# Mutating a minibinder against a DUF86 domain-containing protein

The target was a DUF86 domain-containing protein from the Terrabacteria group.

Target sequence: MTRGTGERLDDVIRACGVIGEYVSDDALPEHLVYDAVRMRLVEIGEAVRMLPGELTRTEPSIPWGKVSLLAERLTRRYFDTTPTVVFGTARTDVPHLCAAARRLRVAHVDDGTI

Starting binder: SFKDRFLSGFEAEYAQSQIKFLFERYPDDPELQALAKKFQEAMAADPNADVFDIVQELEALHAKLEAQ

Computed backbone of the complex, before any changes:
């Protein structure tokens, strides 16, 4: 099944939203939030990797190349990032990524082009 | 700038893991020793340094060493 660009942007936006909910809920156990956020970052990286470069270049404030490598790097056996970095990324970087993805989503849906 | 600091903590921890992994396998490689020193100097100067270029150099070195 081939996922379209709009669907991949929806995947990014949804994963960013889930991350935001998890890091805002102080009642959740930290180790579960950590694992859930890591998985959402992997999903974000995979979706971004498949986005057309001509689309992502219209949002140059996001280093899309760094984002597209998240899935590969987070799944390497020798890399076990700390909760400090995961939660810092979730609180500071993910909101900016989500905003950029939402802008791309509007542009893609409204005129059917990049 | 914001773009330079985007994912900087992630990139720094990934570089640390790469360097550790590569030293366990190729402890005497002079390019690895030079890149590890470059990384340590960048982090000492600014713990939020953008080390993405160092990570990419380590990836290229890793691929080169595995091909030998």
């Amino acid at each position: 099944m081939t996922r379209g660009t709009g669907e991949r942007l929806d995947d990014v936006i949804r994963a960013c939203g889930v991350i935001g909910e998890y890091v805002s809920d102080d009642a959740l156990p930290e180790h579960l939030v950590y694992d859930a956020v890591r998985m959402r970052l992997v999903e974000i990286g995979e979706a971004v990797r498949m986005l057309p470069g001509e689309l992502t270049r219209t949002e140059p404030s996001i280093p899309w190349g760094k984002v597209s490598l998240l899935a590969e790097r987070l799944t390497r056996r020798y890399f076990d990032t700390t909760p400090t970095v995961v939660f810092g990324t979730a609180r500071t970087d993910v909101p900016h990524l989500c905003a950029a993805a939402r802008r791309l989503r509007v542009a893609h849906v409204d005129d059917g082009t990049i | 700038s914001f773009k330079d600091r985007f994912l900087s903590g992630f990139e720094a921890e990934y570089a640390q893991s790469q360097i550790k992994f590569l030293f366990e396998r190729y402890p005497d490689d002079p390019e690895l020793q030079a890149l590890a020193k470059k990384f340590q100097e960048a982090m000492a100067a600014d713990p939020n340094a953008d080390v993405f270029d160092i990570v990419q150099e380590l990836e290229a070195l890793h691929a080169k060493l595995e091909a030998q």

All structures and binding outcomes here came from computation rather than measurement.

## Round 1: E11Y

Glu11, in the binder's first helix, formed a salt bridge with target Arg73. The E11Y variant was predicted to engage the target more strongly than the starting design did. Tyr11 lay against target Lys66 and hydrogen-bonded to its backbone, a combination apparently worth more than the salt bridge. This variant became the baseline.

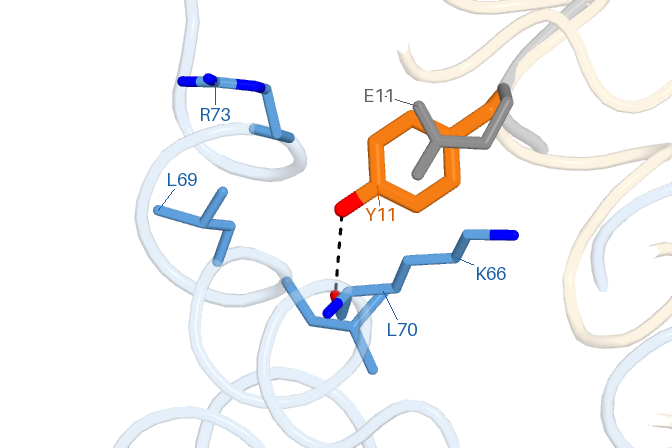
E11Y, with the old side chain gray, the new one orange, and target Lys66, Leu69, Leu70 and Arg73 blue. These views use one predicted model apiece and draw its polar contacts as dashes; the text goes by what most predictions agree on, which may be fewer bonds.

## Round 2: Y11W

Tryptophan replaced the binder's new Tyr11, the partner of target Lys66. The variant probably bound less strongly, according to the prediction, and was discarded. Trp11 touched target Lys66, Leu69 and Arg73 but made no backbone hydrogen bond, suggesting that broader packing could not replace that bond.

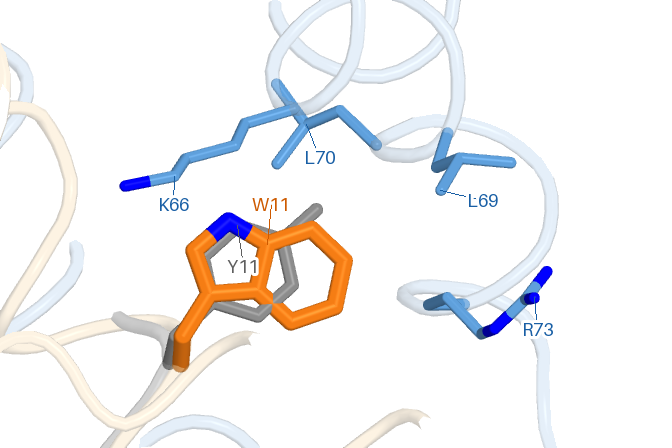
Y11W beside target Lys66, Leu69, Leu70 and Arg73.

## Round 3: Y11D/Q56Y

These mutations replaced binder Tyr11, bonded to the target's Lys66 backbone, and third-helix Gln56, hydrogen-bonded to target Arg73. Predicted recognition of the target was far poorer, and the baseline stood. Asp11 formed salt bridges with target Lys66 and Arg73, while Tyr56 found no stable partner. Charge pairing evidently failed to offset the losses, although the blame could not be divided between the mutations.

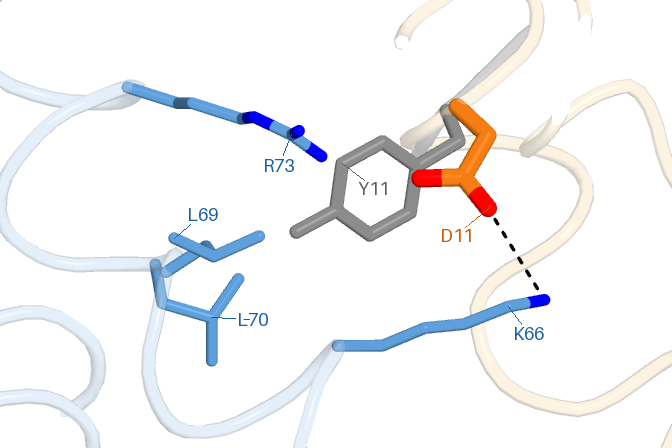
Y11D beside target Lys66, Leu69, Leu70 and Arg73.

## Round 4: K3H/Q18V

Lys3, in the binder's N-terminal loop, hydrogen-bonded to the backbone of target Pro60 and rested on Pro63; binder Gln18 touched target Tyr78. The K3H/Q18V variant was predicted to engage the target far less strongly than the baseline and was dropped. His3 touched target Ser61 and Pro63 without the hydrogen bond, while Val18 stayed against Tyr78. The missing bond was a plausible cause, but neither mutation was tested alone.

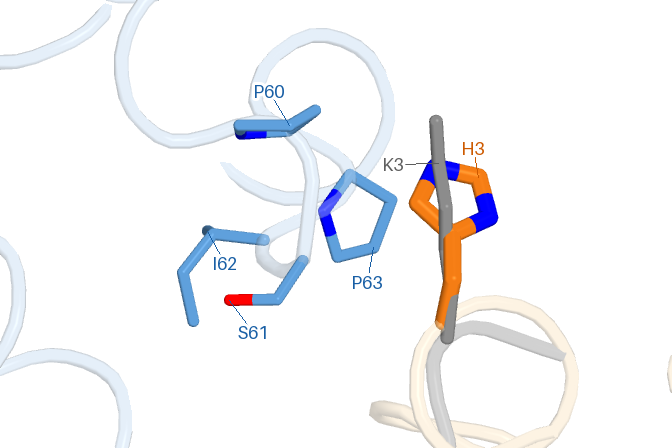
K3H beside target Pro60, Ser61, Ile62 and Pro63.

## Round 5: K3M

Methionine alone replaced binder Lys3, the partner of target Pro60 and Pro63. The variant was expected to bind far less strongly, so lysine stayed. Met3 touched only target Ser61. Methionine is long and flexible like lysine, so the loss suggested that this position needed a charged tip able to donate a hydrogen bond.

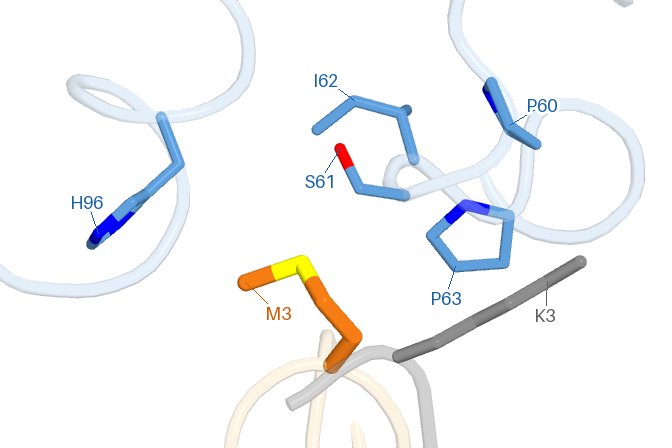
K3M near target Pro60, Ser61, Pro63 and His96.

## Round 6: F6Y

Binder Phe6 nestled against target Ile62, Pro63, Val67 and Asp93. In the F6Y variant, modelled recognition was much poorer, and the mutation was rejected. Tyr6 lay on a different patch, formed by target Gly88, Thr89 and Thr92. The largely nonpolar original site probably could not accommodate the added hydroxyl.

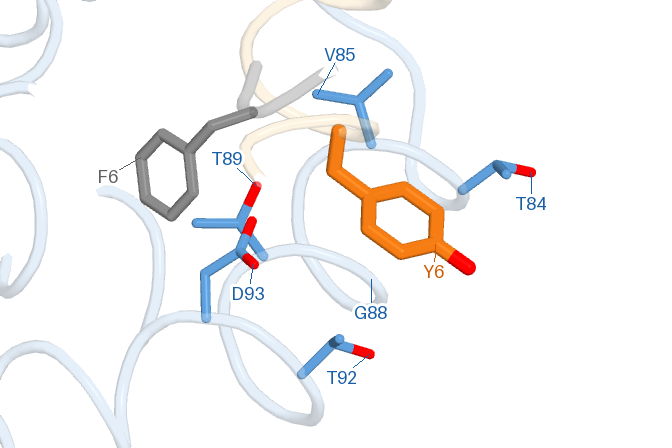
F6Y near target Gly88, Thr89, Thr92 and Asp93, with the old binder laid onto the new pose.

## Round 7: K3R/F10L

Binder Lys3 contacted target Pro60 and Pro63, while first-helix Phe10 lay against target Leu70, Arg73, Leu74 and Phe79. The K3R/F10L variant was computed to engage the target more strongly and became the baseline.

Arg3, also a charged donor, preserved the bond to the Pro60 backbone. Leu10 kept target Leu70 and reached Val85 and Thr89, and binder Ser17 gained hydrogen bonds to the target backbone at Tyr78 and Asp80. The smaller leucine may have let the helix settle differently, but the credit belonged to the pair.

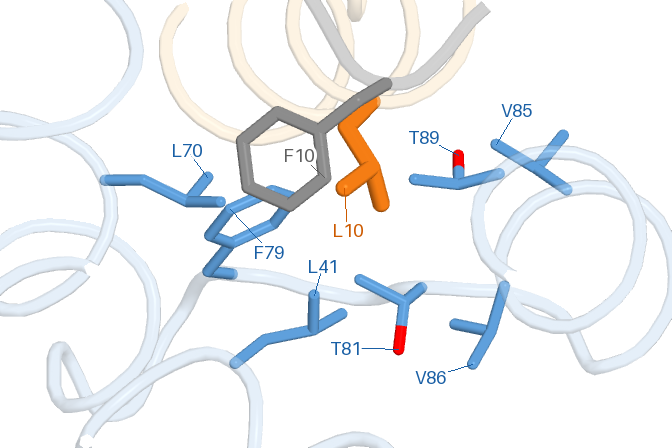
F10L among target Leu70, Phe79, Val85 and Thr89.

## Round 8: D4L/E13G

Binder Asp4 only grazed target Lys66, whereas Glu13 lay against target Thr81, Thr82 and Val85 and hydrogen-bonded to the side chain and backbone of Thr82. The D4L/E13G variant was predicted to bind far less strongly and was set aside. Leu4 reached target Pro63 and Asp93, but Gly13 merely brushed target Asp80. Glycine removed the hydrogen bonds and may have loosened the helix, although D4L could also have contributed.

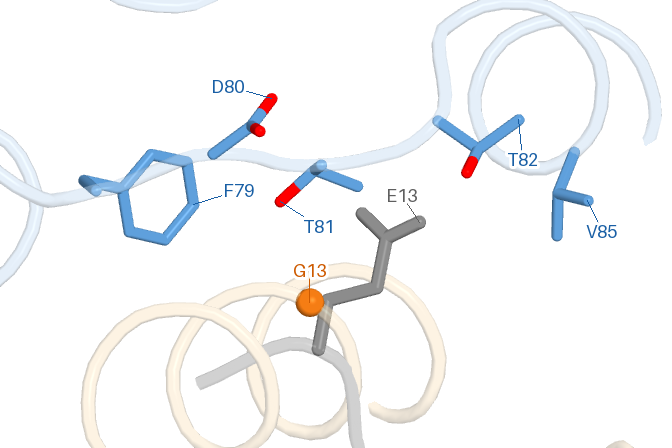
E13G beside target Asp80, Thr81, Thr82 and Val85.

## Round 9: F21Y

Phe21, in the binder's first helix, leaned on target Tyr78. In the F21Y variant, predicted recognition was essentially intact. Tyr21 kept the same contact, and its hydroxyl seemed to add nothing. The baseline retained phenylalanine.

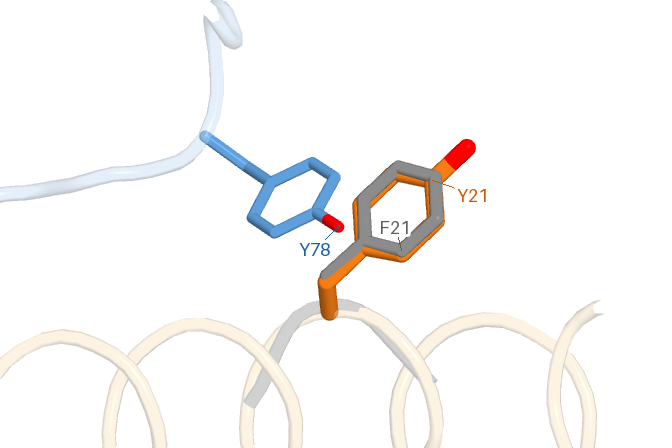
F21Y beside target Tyr78.

## Round 10: F2L/L7K

Binder Phe2 touched target His96. Binder Leu7 sat against target Lys66, Val67 and Leu70, with its backbone hydrogen-bonded to Asp93. The F2L/L7K variant was predicted to engage the target far less strongly and was discarded. It could not be placed reliably on the target, so contacts offered no explanation. A positive charge on a nonpolar patch beside target Lys66 was one possible cause, and loss of the Phe2 ring another.

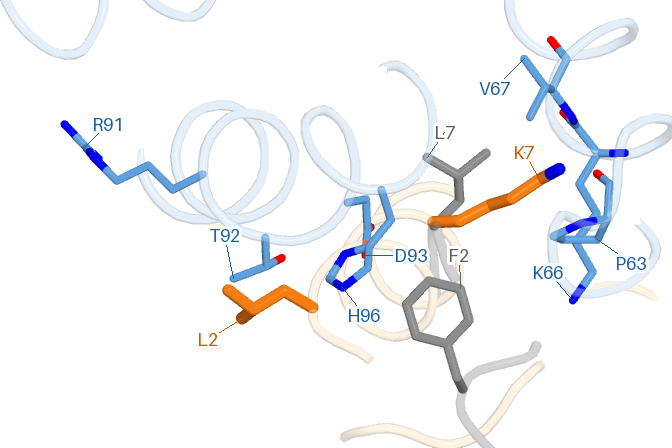
F2L/L7K laid onto the earlier design's pose, near target Lys66, Val67, Asp93 and His96.

## Round 11: Y14F/Q18S

Binder Tyr14 contacted target Arg73, Arg76, Tyr78 and Phe79, hydrogen-bonding to Arg76 and Tyr78; binder Gln18 by now scarcely reached Tyr78. The Y14F/Q18S variant was expected to bind more strongly and became the baseline.

Phe14 lay among target Leu70, Arg73, Leu74, Phe79 and Thr81, while binder Ser18 and Val55 both met Phe79. Without its hydroxyl, the ring may have settled into more hydrophobic surroundings, with the small serine making room. The two effects were not separated.

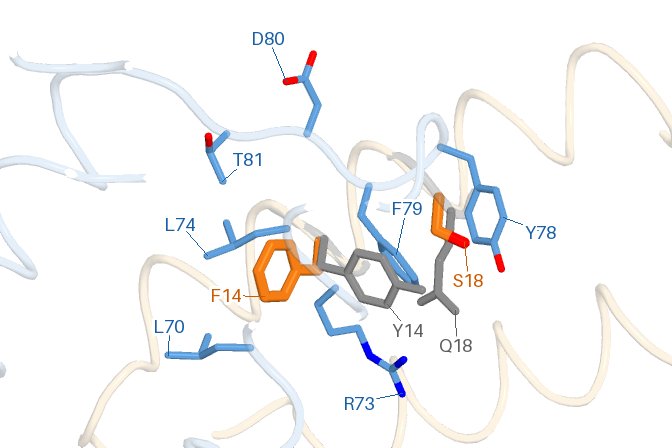
Y14F/Q18S among target Leu70, Arg73, Leu74, Tyr78 and Phe79.

## Round 12: F21Y

Binder Phe21 still rested on target Tyr78 when F21Y was applied to the new baseline. Computed recognition was about the same, and phenylalanine stayed. Tyr21 again touched Tyr78, suggesting that either ring served.

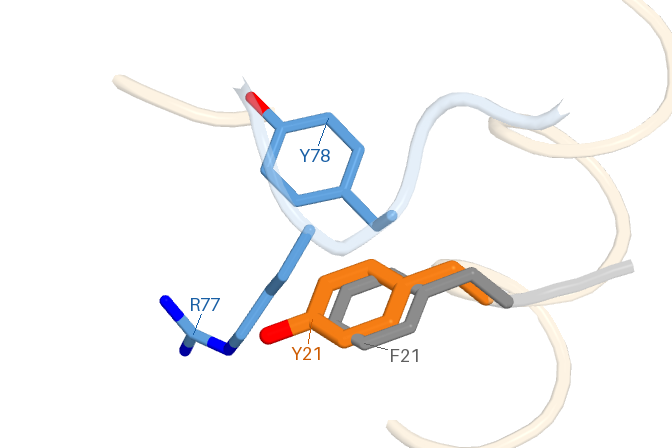
F21Y beside target Arg77 and Tyr78.

## Round 13: L7Y/E59G

Binder Leu7 contacted target Lys66, Val67, Leu70 and Asp93. Glu59, in the binder's third helix, formed a salt bridge with target Arg76 and a hydrogen bond with Tyr78, despite lying near the like-charged Glu72. The L7Y/E59G variant was predicted to engage the target far less strongly and was dropped. No dependable binding geometry emerged, so crowding by Tyr7 and loss of the salt bridge remained conjectures.

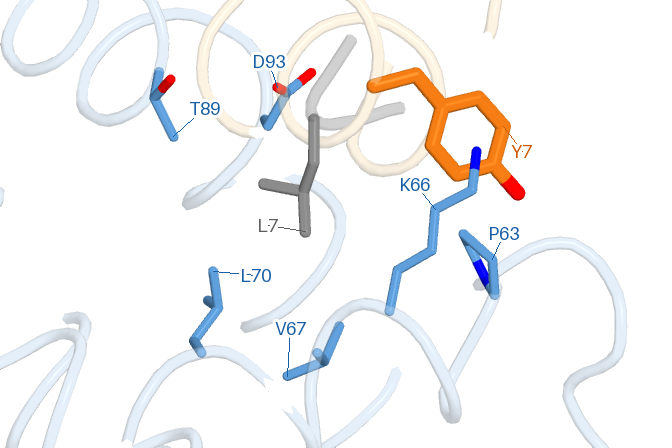
L7Y laid onto the earlier design's pose, near target Lys66, Val67, Leu70 and Asp93.

## Round 14: F52R/E59I

In the binder's third helix, Phe52 lay against target Lys66 and Leu69, and Glu59 paired with target Arg76 and Tyr78. The F52R/E59I variant was expected to bind far less strongly, leaving the baseline unchanged. Its placement was too uncertain to show contacts. Both mutations made the binder more positive opposite target Lys66, Arg73 and Arg76, which may have caused repulsion.

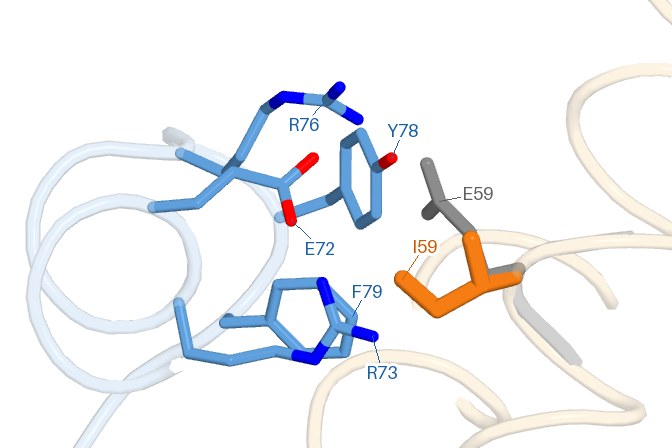
E59I laid onto the earlier design's pose, near target Glu72, Arg73, Arg76 and Tyr78.

## Round 15: Y11A

Binder Tyr11 still lay along target Lys66 and bonded to its backbone. In the Y11A variant, predicted recognition was poorer, so tyrosine was kept. Ala11 made only glancing contact with target Lys66 and Leu70. Like glutamate, tryptophan and aspartate, it lacked the backbone hydrogen bond, which supported a role for that bond in tyrosine's advantage.

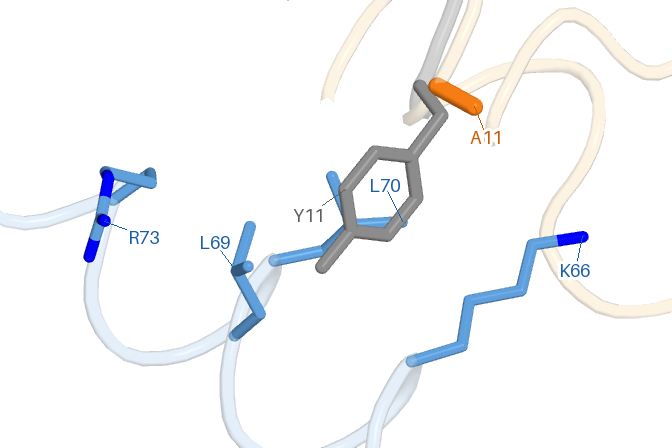
Y11A beside target Lys66, Leu69, Leu70 and Arg73.

## Round 16: F6W

Binder Phe6 rested on target Ile62, Pro63 and Asp93. The F6W variant was computed to engage the target far less strongly and was rejected. Trp6 kept those partners and added target His96 and Leu97, but binder Leu7 lost contact with target Leu70. The larger ring may have displaced the loop; as with tyrosine, enlarging phenylalanine appeared to spoil the fit.

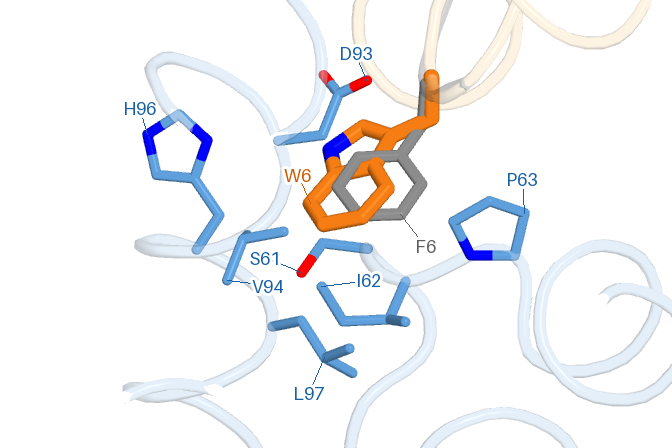
F6W among target Ile62, Pro63, Asp93, His96 and Leu97.

## The final design and what the predictions favored

The best design was the baseline from round 11, K3R/F10L/E11Y/Y14F/Q18S. It was predicted to bind far more strongly than the starting binder, with a confidently modelled interface.

Final binder: SFRDRFLSGLYAEFAQSSIKFLFERYPDDPELQALAKKFQEAMAADPNADVFDIVQELEALHAKLEAQ

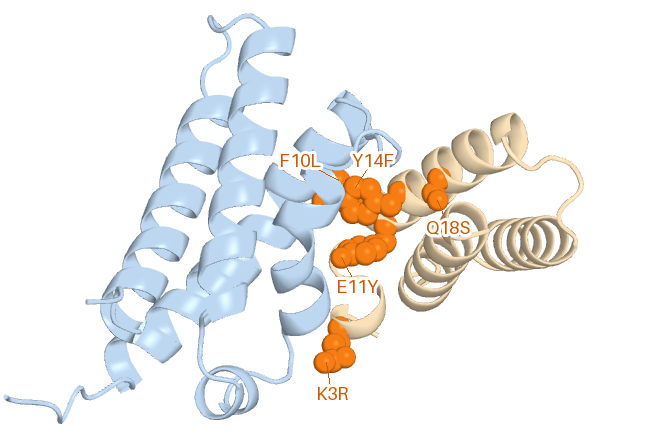
The whole final complex, with the target pale blue, the binder pale orange and side chains that differ from the start as orange spheres.

In the binder's N-terminal loop, the predictions favored arginine or lysine at position 3 to reach the target's Pro60 backbone, and phenylalanine at 6 against target Ile62 and Pro63. In the first helix, they favored tyrosine at 11 to bond with the target's Lys66 backbone. Nonpolar Leu10 and Phe14 suited the target surface spanning Leu70, Leu74, Phe79 and Val85, although they arrived together with Arg3 and Ser18, respectively. Position 21 accepted phenylalanine or tyrosine.

On the evidence of paired mutations only, the predictions also favored keeping binder Phe2, Leu7 and Phe52 for packing, Glu13 for hydrogen bonds to target Thr82, and Gln56 and Glu59 opposite target Arg73 and Arg76. They disfavored enlarging Phe6, giving up hydrogen bonds to the target backbone, and combinations that put glycine in a helix or added positive charge near target Lys66.